# Fitting a nanobody to a phenylalanine on a loop

A phenylalanine sits on a loop of our target, with a proline on one side and a tryptophan on the other. The target is a DUF4387 domain-containing protein from the Terrabacteria group, and the binder is a 122-residue nanobody. All structures and outcomes here come from computation, and none from experiment.

The target, possibly one domain of a longer protein: MNTIEQTVKYIRSKNAGPFWLTIDAFCNSAEDTRKVADAFEREREFIAHTYKVKPEDILVFCLNDIQVAKVSFPRVPIEGSRDERDMHGGQQYVSLLDILC

The starting nanobody: QVQLQESGGGSVQAGGSLKLSCAASGRISSVYSIGWFRQAPGQDREFVATIYLSGLAYYADSVKGRFTISRDNAKNTGYLQMNSLKPEDTAVYYCAATVTLEDDPDELKLYWGQGTQVTVSS

Predicted complex (target, then binder):
Amino acid sequence: MNTIEQTVKYIRSKNAGPFWLTIDAFCNSAEDTRKVADAFEREREFIAHTYKVKPEDILVFCLNDIQVAKVSFPRVPIEGSRDERDMHGGQQYVSLLDILC
Amino acid sequence: QVQLQESGGGSVQAGGSLKLSCAASGRISSVYSIGWFRQAPGQDREFVATIYLSGLAYYADSVKGRFTISRDNAKNTGYLQMNSLKPEDTAVYYCAATVTLEDDPDELKLYWGQGTQVTVSS
Repeated sequence: MNTIEQTVKYIRSKNAGPFWLTIDAFCNSAEDTRKVADAFEREREFIAHTYKVKPEDILVFCLNDIQVAKVSFPRVPIEGSRDERDMHGGQQYVSLLDILC
Repeated sequence: QVQLQESGGGSVQAGGSLKLSCAASGRISSVYSIGWFRQAPGQDREFVATIYLSGLAYYADSVKGRFTISRDNAKNTGYLQMNSLKPEDTAVYYCAATVTLEDDPDELKLYWGQGTQVTVSS
């Protein structure tokens, strides 16, 4: 059983407009893509706790044709606190790297 | 291919109320969030409120307790009830919706409305 970091080719976070953050996991095969997407689904409660969102607002997409697993969720920094400014959108994927898939 | 139709703006006296609407139409698979920003002359666009599909809503500190955002998922429409309006609320209010399209249901897309003027007189 490997971590997401050990499984993916490349992983990134990016803002999806003002209200959403998306984490894209670029995989090496359709099988790995499914494993990562299934891991995102299995760990929905962990992801919700980590990013302080409701599990119901976490979106998981598995794009086998281009070998990308995506997870999207509300952006916590919408309220604009100083502490939230330290969580840069481009680095948000780091909290997911140790998830087993 | 998606249009956000905004309505409900206008002029009121301080202390009054207005209700904005934002209706998303087109080849939409789902509307995952609807929110508003506002922009007063000479100022940057500022966040007002957003509501997610779950009903979870967030508000800017400047409007908490006075504004309420809601949504009707069957109509793909969001509503912003604005009570206890102040002259400082005068701005153009822009709806923003995050959706997925029927022919691209795995990608979040952002659409903006045309803006609606809200004017609050002393």

Numbering runs sequentially along each chain, rather than by an antibody scheme. The phenylalanine is target F19, flanked by P18 and W20. At the start, binder F37, F47, T50 and Y52 surround it, while binder S54 hydrogen-bonds to target D57 and CDR3 reaches target F61 and L63.

Each step makes two changes to the parent, meaning the best design so far. Changed residues are always the binder's.

## 1. G35→Y and Y52→I

When you put G35→Y and Y52→I into the binder, predicted affinity falls sharply. In the parent, CDR1's G35 just grazes target F19, while CDR2's Y52 hydrogen-bonds to the F19 backbone and rests against target F19, W20 and P74. The variant has no reliable placement. Crowding at 35 or losing the tyrosine could each be responsible.

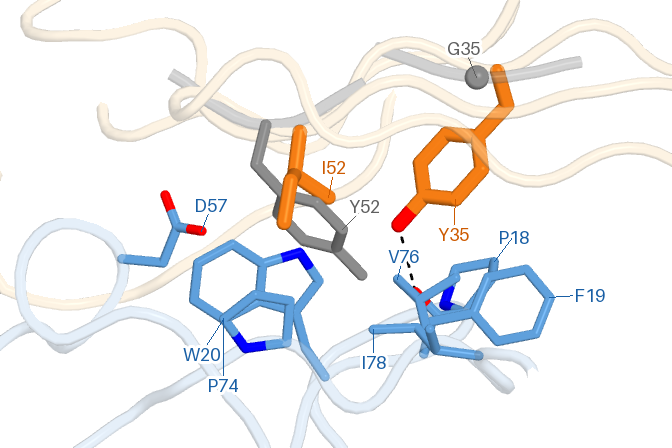
G35→Y and Y52→I near target F19, W20 and P74, with old side chains gray, new ones orange and target residues blue. Each close-up shows one of several predicted models, with close polar atoms joined by dashes; a bond that most other predictions lack is treated as absent in the text.

## 2. G35→R and L53→V

As a result of G35→R and L53→V, much of the predicted affinity is lost. CDR2's L53 only brushed target D57. The model cannot dock the variant with confidence, but a long, charged arginine beside target F19's greasy ring is the likelier problem.

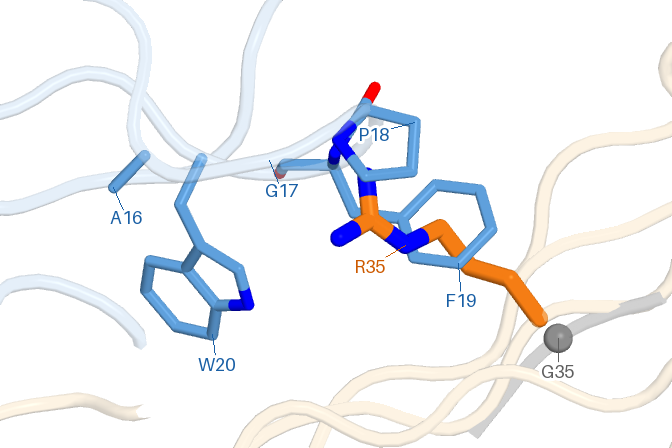
G35→R, laid onto the parent's pose, near target P18, F19 and W20.

## 3. L53→R and D106→R

Think of L53→R and D106→R as an upgrade to predicted binding. R53 skims target D57 just as leucine did. In CDR3, R106 keeps the aspartate's contacts with target F61 and L63 and adds a salt bridge to target D65. Both changes bring positive charge near acidic residues, which may help. This design becomes the parent.

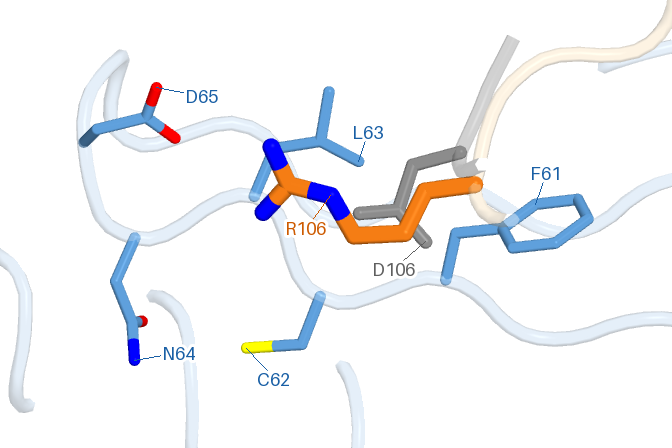
D106→R beside target F61, L63 and D65.

## 4. T50→D and Y52→N

In this model, T50→D and Y52→N appear to leave the binder far worse at binding. CDR2's T50 lay against target F19, and Y52 bonded to the backbones of target F19 and R75. No trustworthy complex emerges. Putting a carboxylate beside F19 while removing an aromatic neighbour plausibly spoils its hydrophobic surroundings.

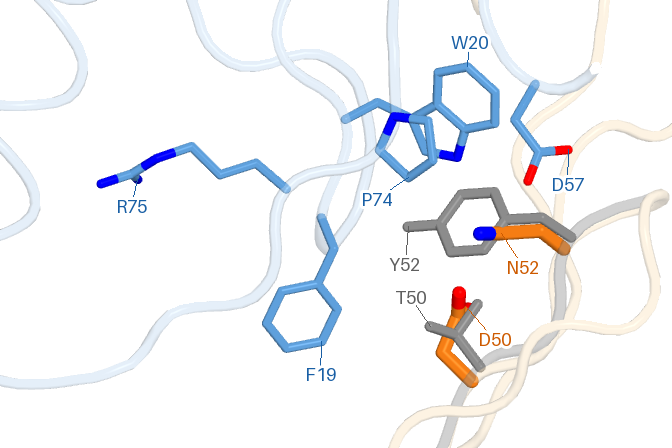
T50→D and Y52→N near target F19, W20 and R75.

## 5. S29→Y and S33→A

Put S29→Y and S33→A into CDR1, and predicted affinity rises. Position 29 makes no lasting target contact before or after. A33 gives up serine's hydrogen bond to target W20 but touches both F19 and W20, and binder T98 now bonds to W20 instead.

Binder R53 and R106 gain hydrogen bonds with target D57 and C62, while binder F47 leaves F19. A small nonpolar group may suit the two rings, though neither change is tested alone. Both carry forward.

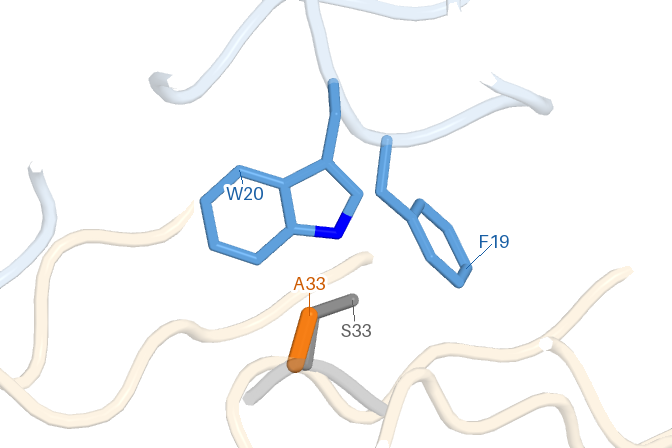
S33→A beside target F19 and W20.

## 6. A33→V and T98→L

With A33→V and T98→L, a large share of predicted affinity is lost. V33 touches the same target rings as alanine. In CDR3, L98 reaches target F19 as well as W20, but has no hydroxyl to bond with W20. Binder Y52 and R53 also lose their hold on target D57, suggesting that the added bulk nudges CDR2 out of place.

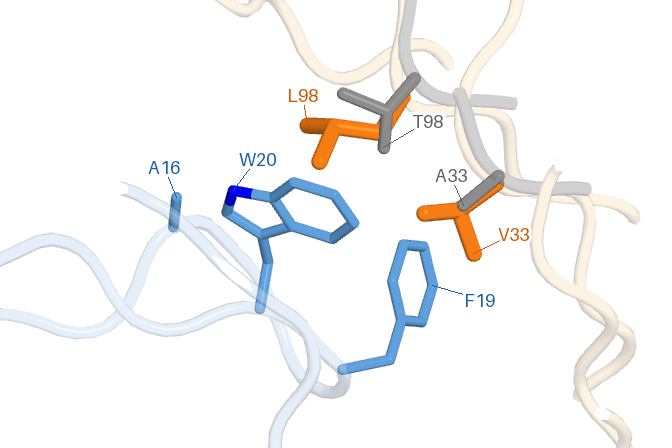
A33→V and T98→L near target F19 and W20.

## 7. R106→T and L110→H

Think of R106→T and L110→H as roughly neutral for predicted binding. T106 touches target F61, giving up arginine's contact with L63 and its bond to the C62 backbone. In CDR3, H110 extends leucine's contact with target P18 to A16 and G17. Gains and losses may cancel, and the parent stays.

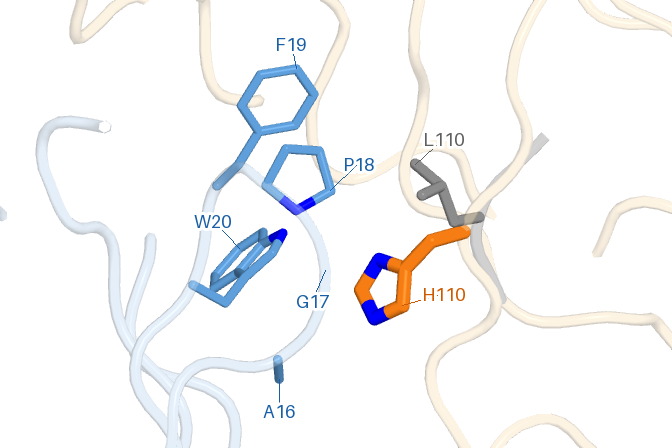
L110→H beside target A16, G17 and P18.

## 8. Y52→F and T98→I

In this model, Y52→F and T98→I leave the binder much worse at binding. F52 still lies against target F19, W20 and P74, but the backbone bonds to F19 and R75 are gone. I98 touches F19 and W20 without threonine's bond to W20. Each change removes a hydroxyl, and nonpolar contact apparently cannot make up for the pair.

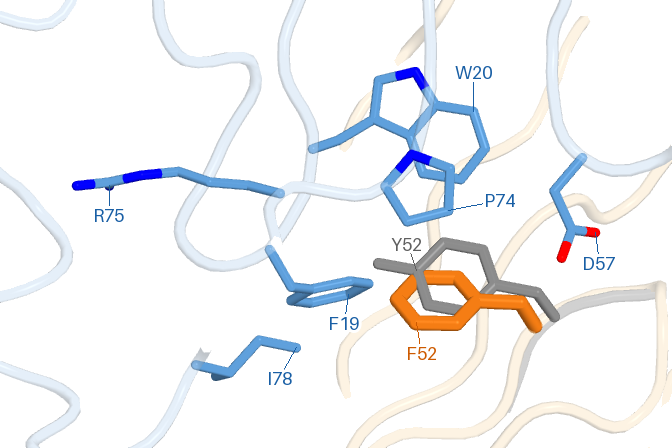
Y52→F near target F19, W20, P74 and R75.

## 9. R106→N and L110→M

When you put R106→N and L110→M into the binder, predicted affinity holds about level. N106 touches target F61 and L63 but drops the bond to C62. M110 keeps target P18 and also reaches F19. Both positions seem tolerant, and the parent is unchanged.

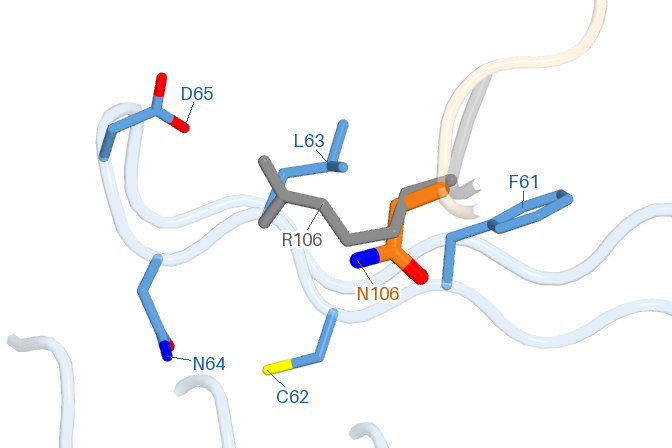
R106→N beside target F61, C62 and L63.

## 10. G35→F and S54→L

As a result of G35→F and S54→L, predicted affinity drops steeply. CDR2's S54 nestled against target K54 and E56 and hydrogen-bonded to target D57 through both backbone and side chain. Leucine cannot supply that side-chain bond, and phenylalanine may crowd target F19. These remain inferences, since the variant's placement is uncertain.

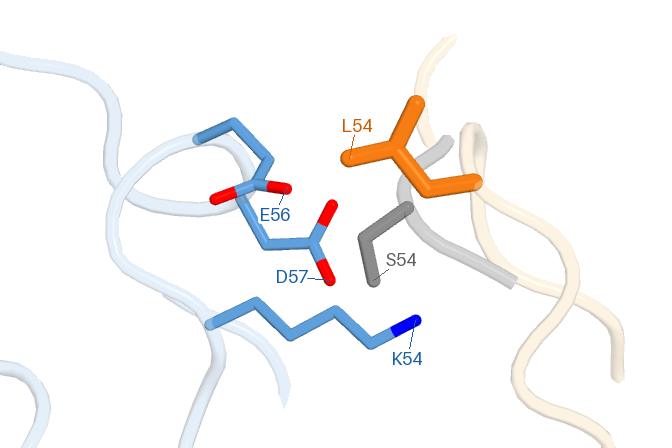
S54→L near target K54, E56 and D57.

## 11. T98→S and R106→D

Count T98→S and R106→D as an upgrade to predicted binding. S98 keeps the hydrogen bond to target W20 and adds contact with F19. Position 106 returns to its original aspartate, trading target C62 and L63 for F61, while binder F37 moves from target F19 to P77.

A smaller hydroxyl-bearing residue may fit better against the rings, though the credit is shared. Evidently arginine at 106 is dispensable. This is the new parent.

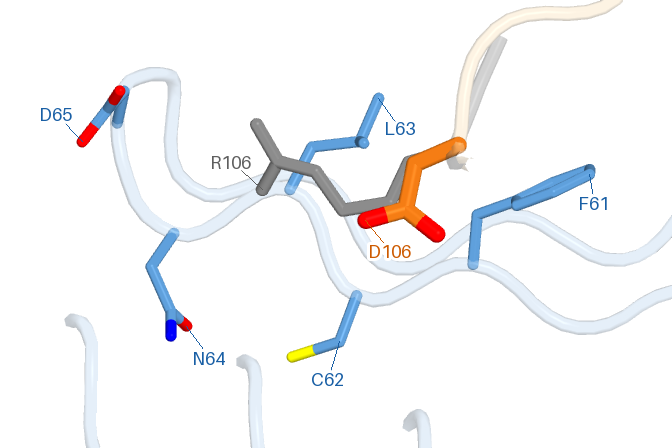
R106→D beside target F61, C62 and L63.

## 12. S54→D and L108→K

In this model, S54→D and L108→K make the binder far worse at binding, and no dependable complex forms. Aspartate at 54 would face the like charges of target E56 and D57. CDR3's L108 covered target W20, L59 and F61, a hydrophobic patch where lysine's charge would probably be costly.

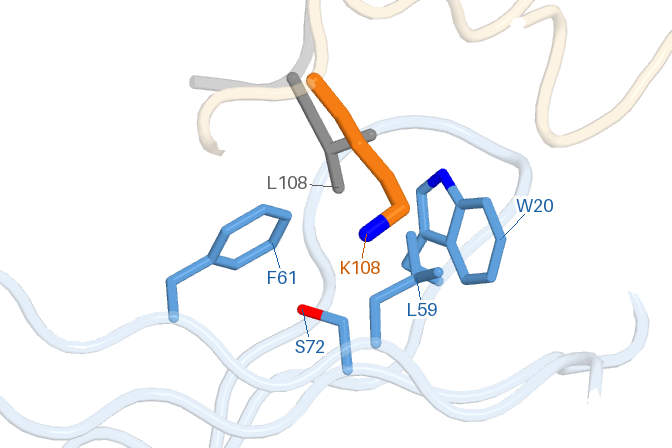
L108→K, laid onto the parent's pose, near target W20, L59 and F61.

## 13. I34→T and Y52→R

Put I34→T and Y52→R into the binder, and predicted affinity falls a long way. CDR1's position 34 hardly reaches target F19 in either form. R52 retains target D57 and P74 but loses tyrosine's backbone bonds and its contact with F19 and W20. Binder L56 and Y58 also slip off target P74, so the tyrosine may support its neighbours too.

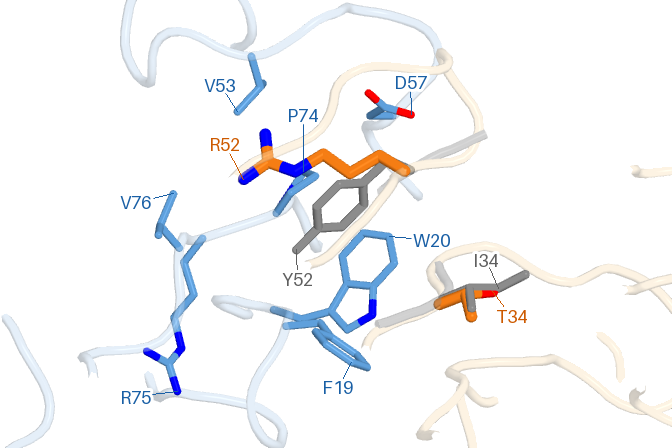
I34→T and Y52→R near target F19, W20, D57 and P74.

## 14. Y52→L and S54→H

Following Y52→L and S54→H, predicted affinity is heavily reduced. The model finds no convincing arrangement. Leucine lacks the hydroxyl for bonding to the backbones of target F19 and R75, and histidine may be too large for serine's place beside target D57.

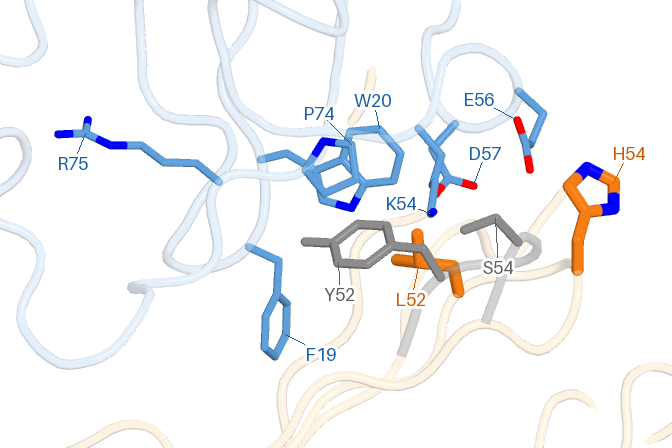
Y52→L and S54→H near target F19, D57 and R75.

## 15. S54→N and Y58→M

Think of S54→N and Y58→M as a major downgrade to predicted binding. N54 still hydrogen-bonds to target D57, but loses serine's backbone bond and its contacts with target K54 and E56. CDR2's Y58 spanned target P74, R75 and V76, whereas methionine reaches only V76. Both replacements seem to fit less closely.

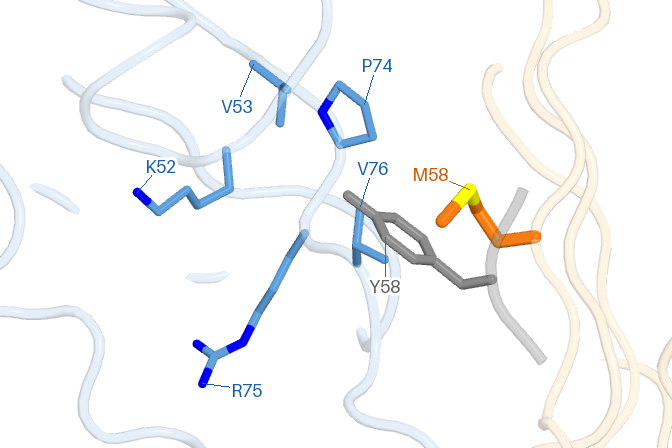
Y58→M beside target P74, R75 and V76.

## 16. L56→N and S98→L

In this model, L56→N and S98→L leave the binder far worse at binding. CDR2's L56 sat against the nonpolar target V53 and P74, while asparagine meets target K54 instead. L98 still touches target F19 and W20 but loses the hydrogen bond. The whole binder shifts, perhaps because neither side chain suits its old surroundings.

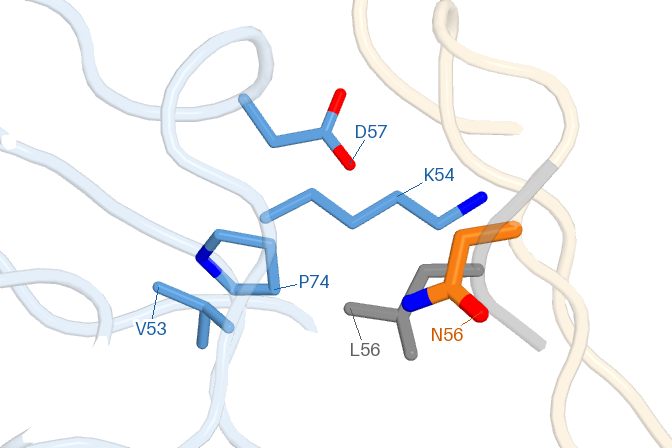
L56→N near target V53, K54 and P74.

## 17. S54→N and A96→L

When you introduce S54→N and A96→L, predicted affinity plunges. CDR3's A96 already touched target F19, so leucine may have no room, and asparagine again replaces the compact serine at target D57. The modelled complex is too uncertain to show new contacts.

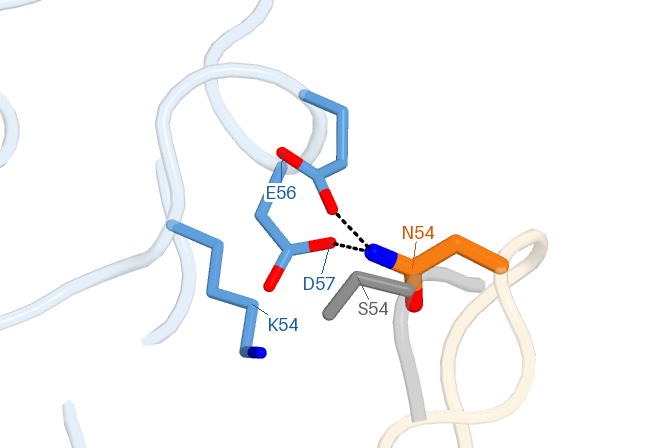
S54→N near target K54, E56 and D57.

## 18. G35→F and L110→V

As a result of G35→F and L110→V, a great deal of predicted affinity is lost. F35 presses on target F19, which glycine only grazed, and V110 keeps target P18 but lets go of F19. Binder A33 and T50 lose F19 as binder F37 and F47 pick it up. The new ring seems to disturb how F19 is seated.

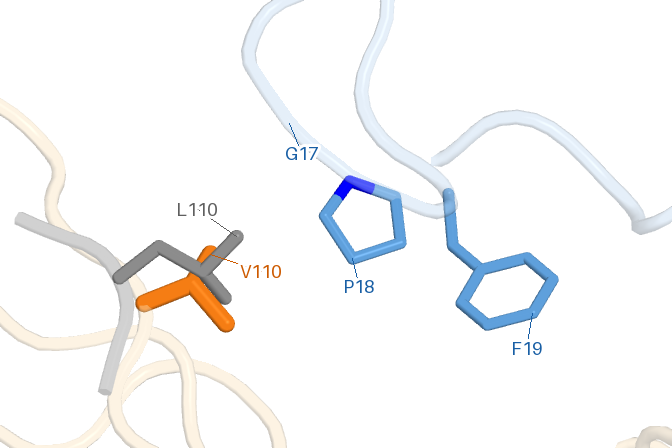
L110→V beside target G17, P18 and F19.

## 19. G35→W and S54→M

Think of G35→W and S54→M as a severe downgrade to predicted binding. The variant has no credible docked position. Tryptophan probably overfills the space by target F19, and methionine cannot reproduce serine's side-chain bond to target D57.

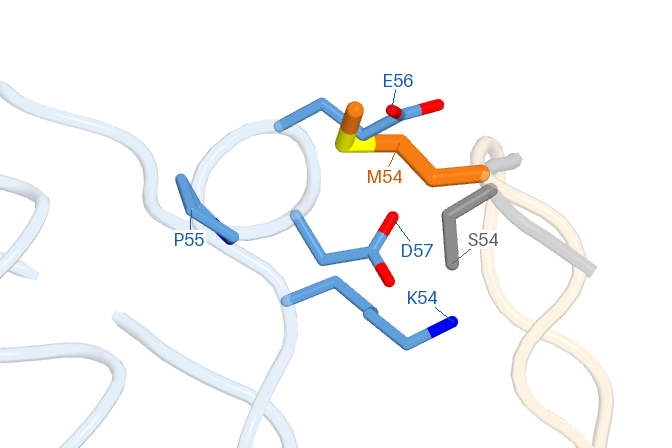
S54→M, laid onto the parent's pose, near target K54, E56 and D57.

## What this target wants

The best design comes from step 11 and carries S29→Y, S33→A, L53→R and T98→S. It is predicted to bind far better than the starting nanobody, with a confidently modelled interface.

Its sequence: QVQLQESGGGSVQAGGSLKLSCAASGRIYSVYAIGWFRQAPGQDREFVATIYRSGLAYYADSVKGRFTISRDNAKNTGYLQMNSLKPEDTAVYYCAASVTLEDDPDELKLYWGQGTQVTVSS

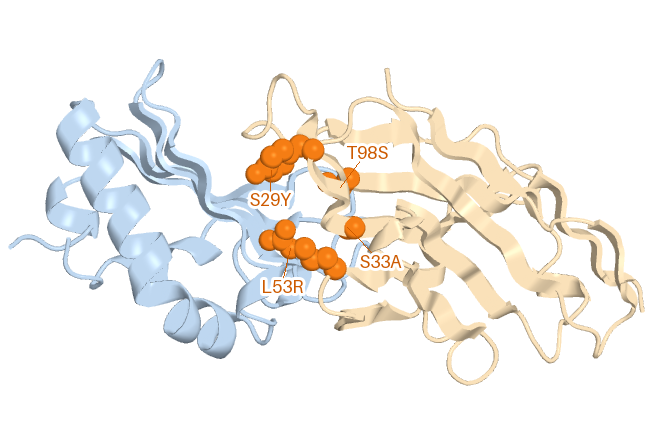
The final complex, with the target pale blue, the binder pale orange and side chains that differ from the start as orange spheres.

The predictions favor leaving room for target F19 and W20, with small binder residues at 33, 35 and 96 and a small hydroxyl at 98 to bond with W20. Every variant that enlarges G35, or puts leucine or isoleucine at 98, fares much worse.

In CDR2, they favor tyrosine at 52, whose ring meets target F19, W20 and P74 while its hydroxyl can reach the backbone, and serine at 54 for a close fit to target D57. No variant replacing either holds up. They also favor keeping binder L56 and Y58 against the target's P74 region, and binder L108 over target W20, L59 and F61. Binder positions 106 and 110 look more flexible.

Because changes always come in pairs, these preferences are inferred from patterns. Those patterns argue against adding bulk around target F19, placing charge on the hydrophobic patches, or trading a well-placed hydroxyl for more nonpolar surface.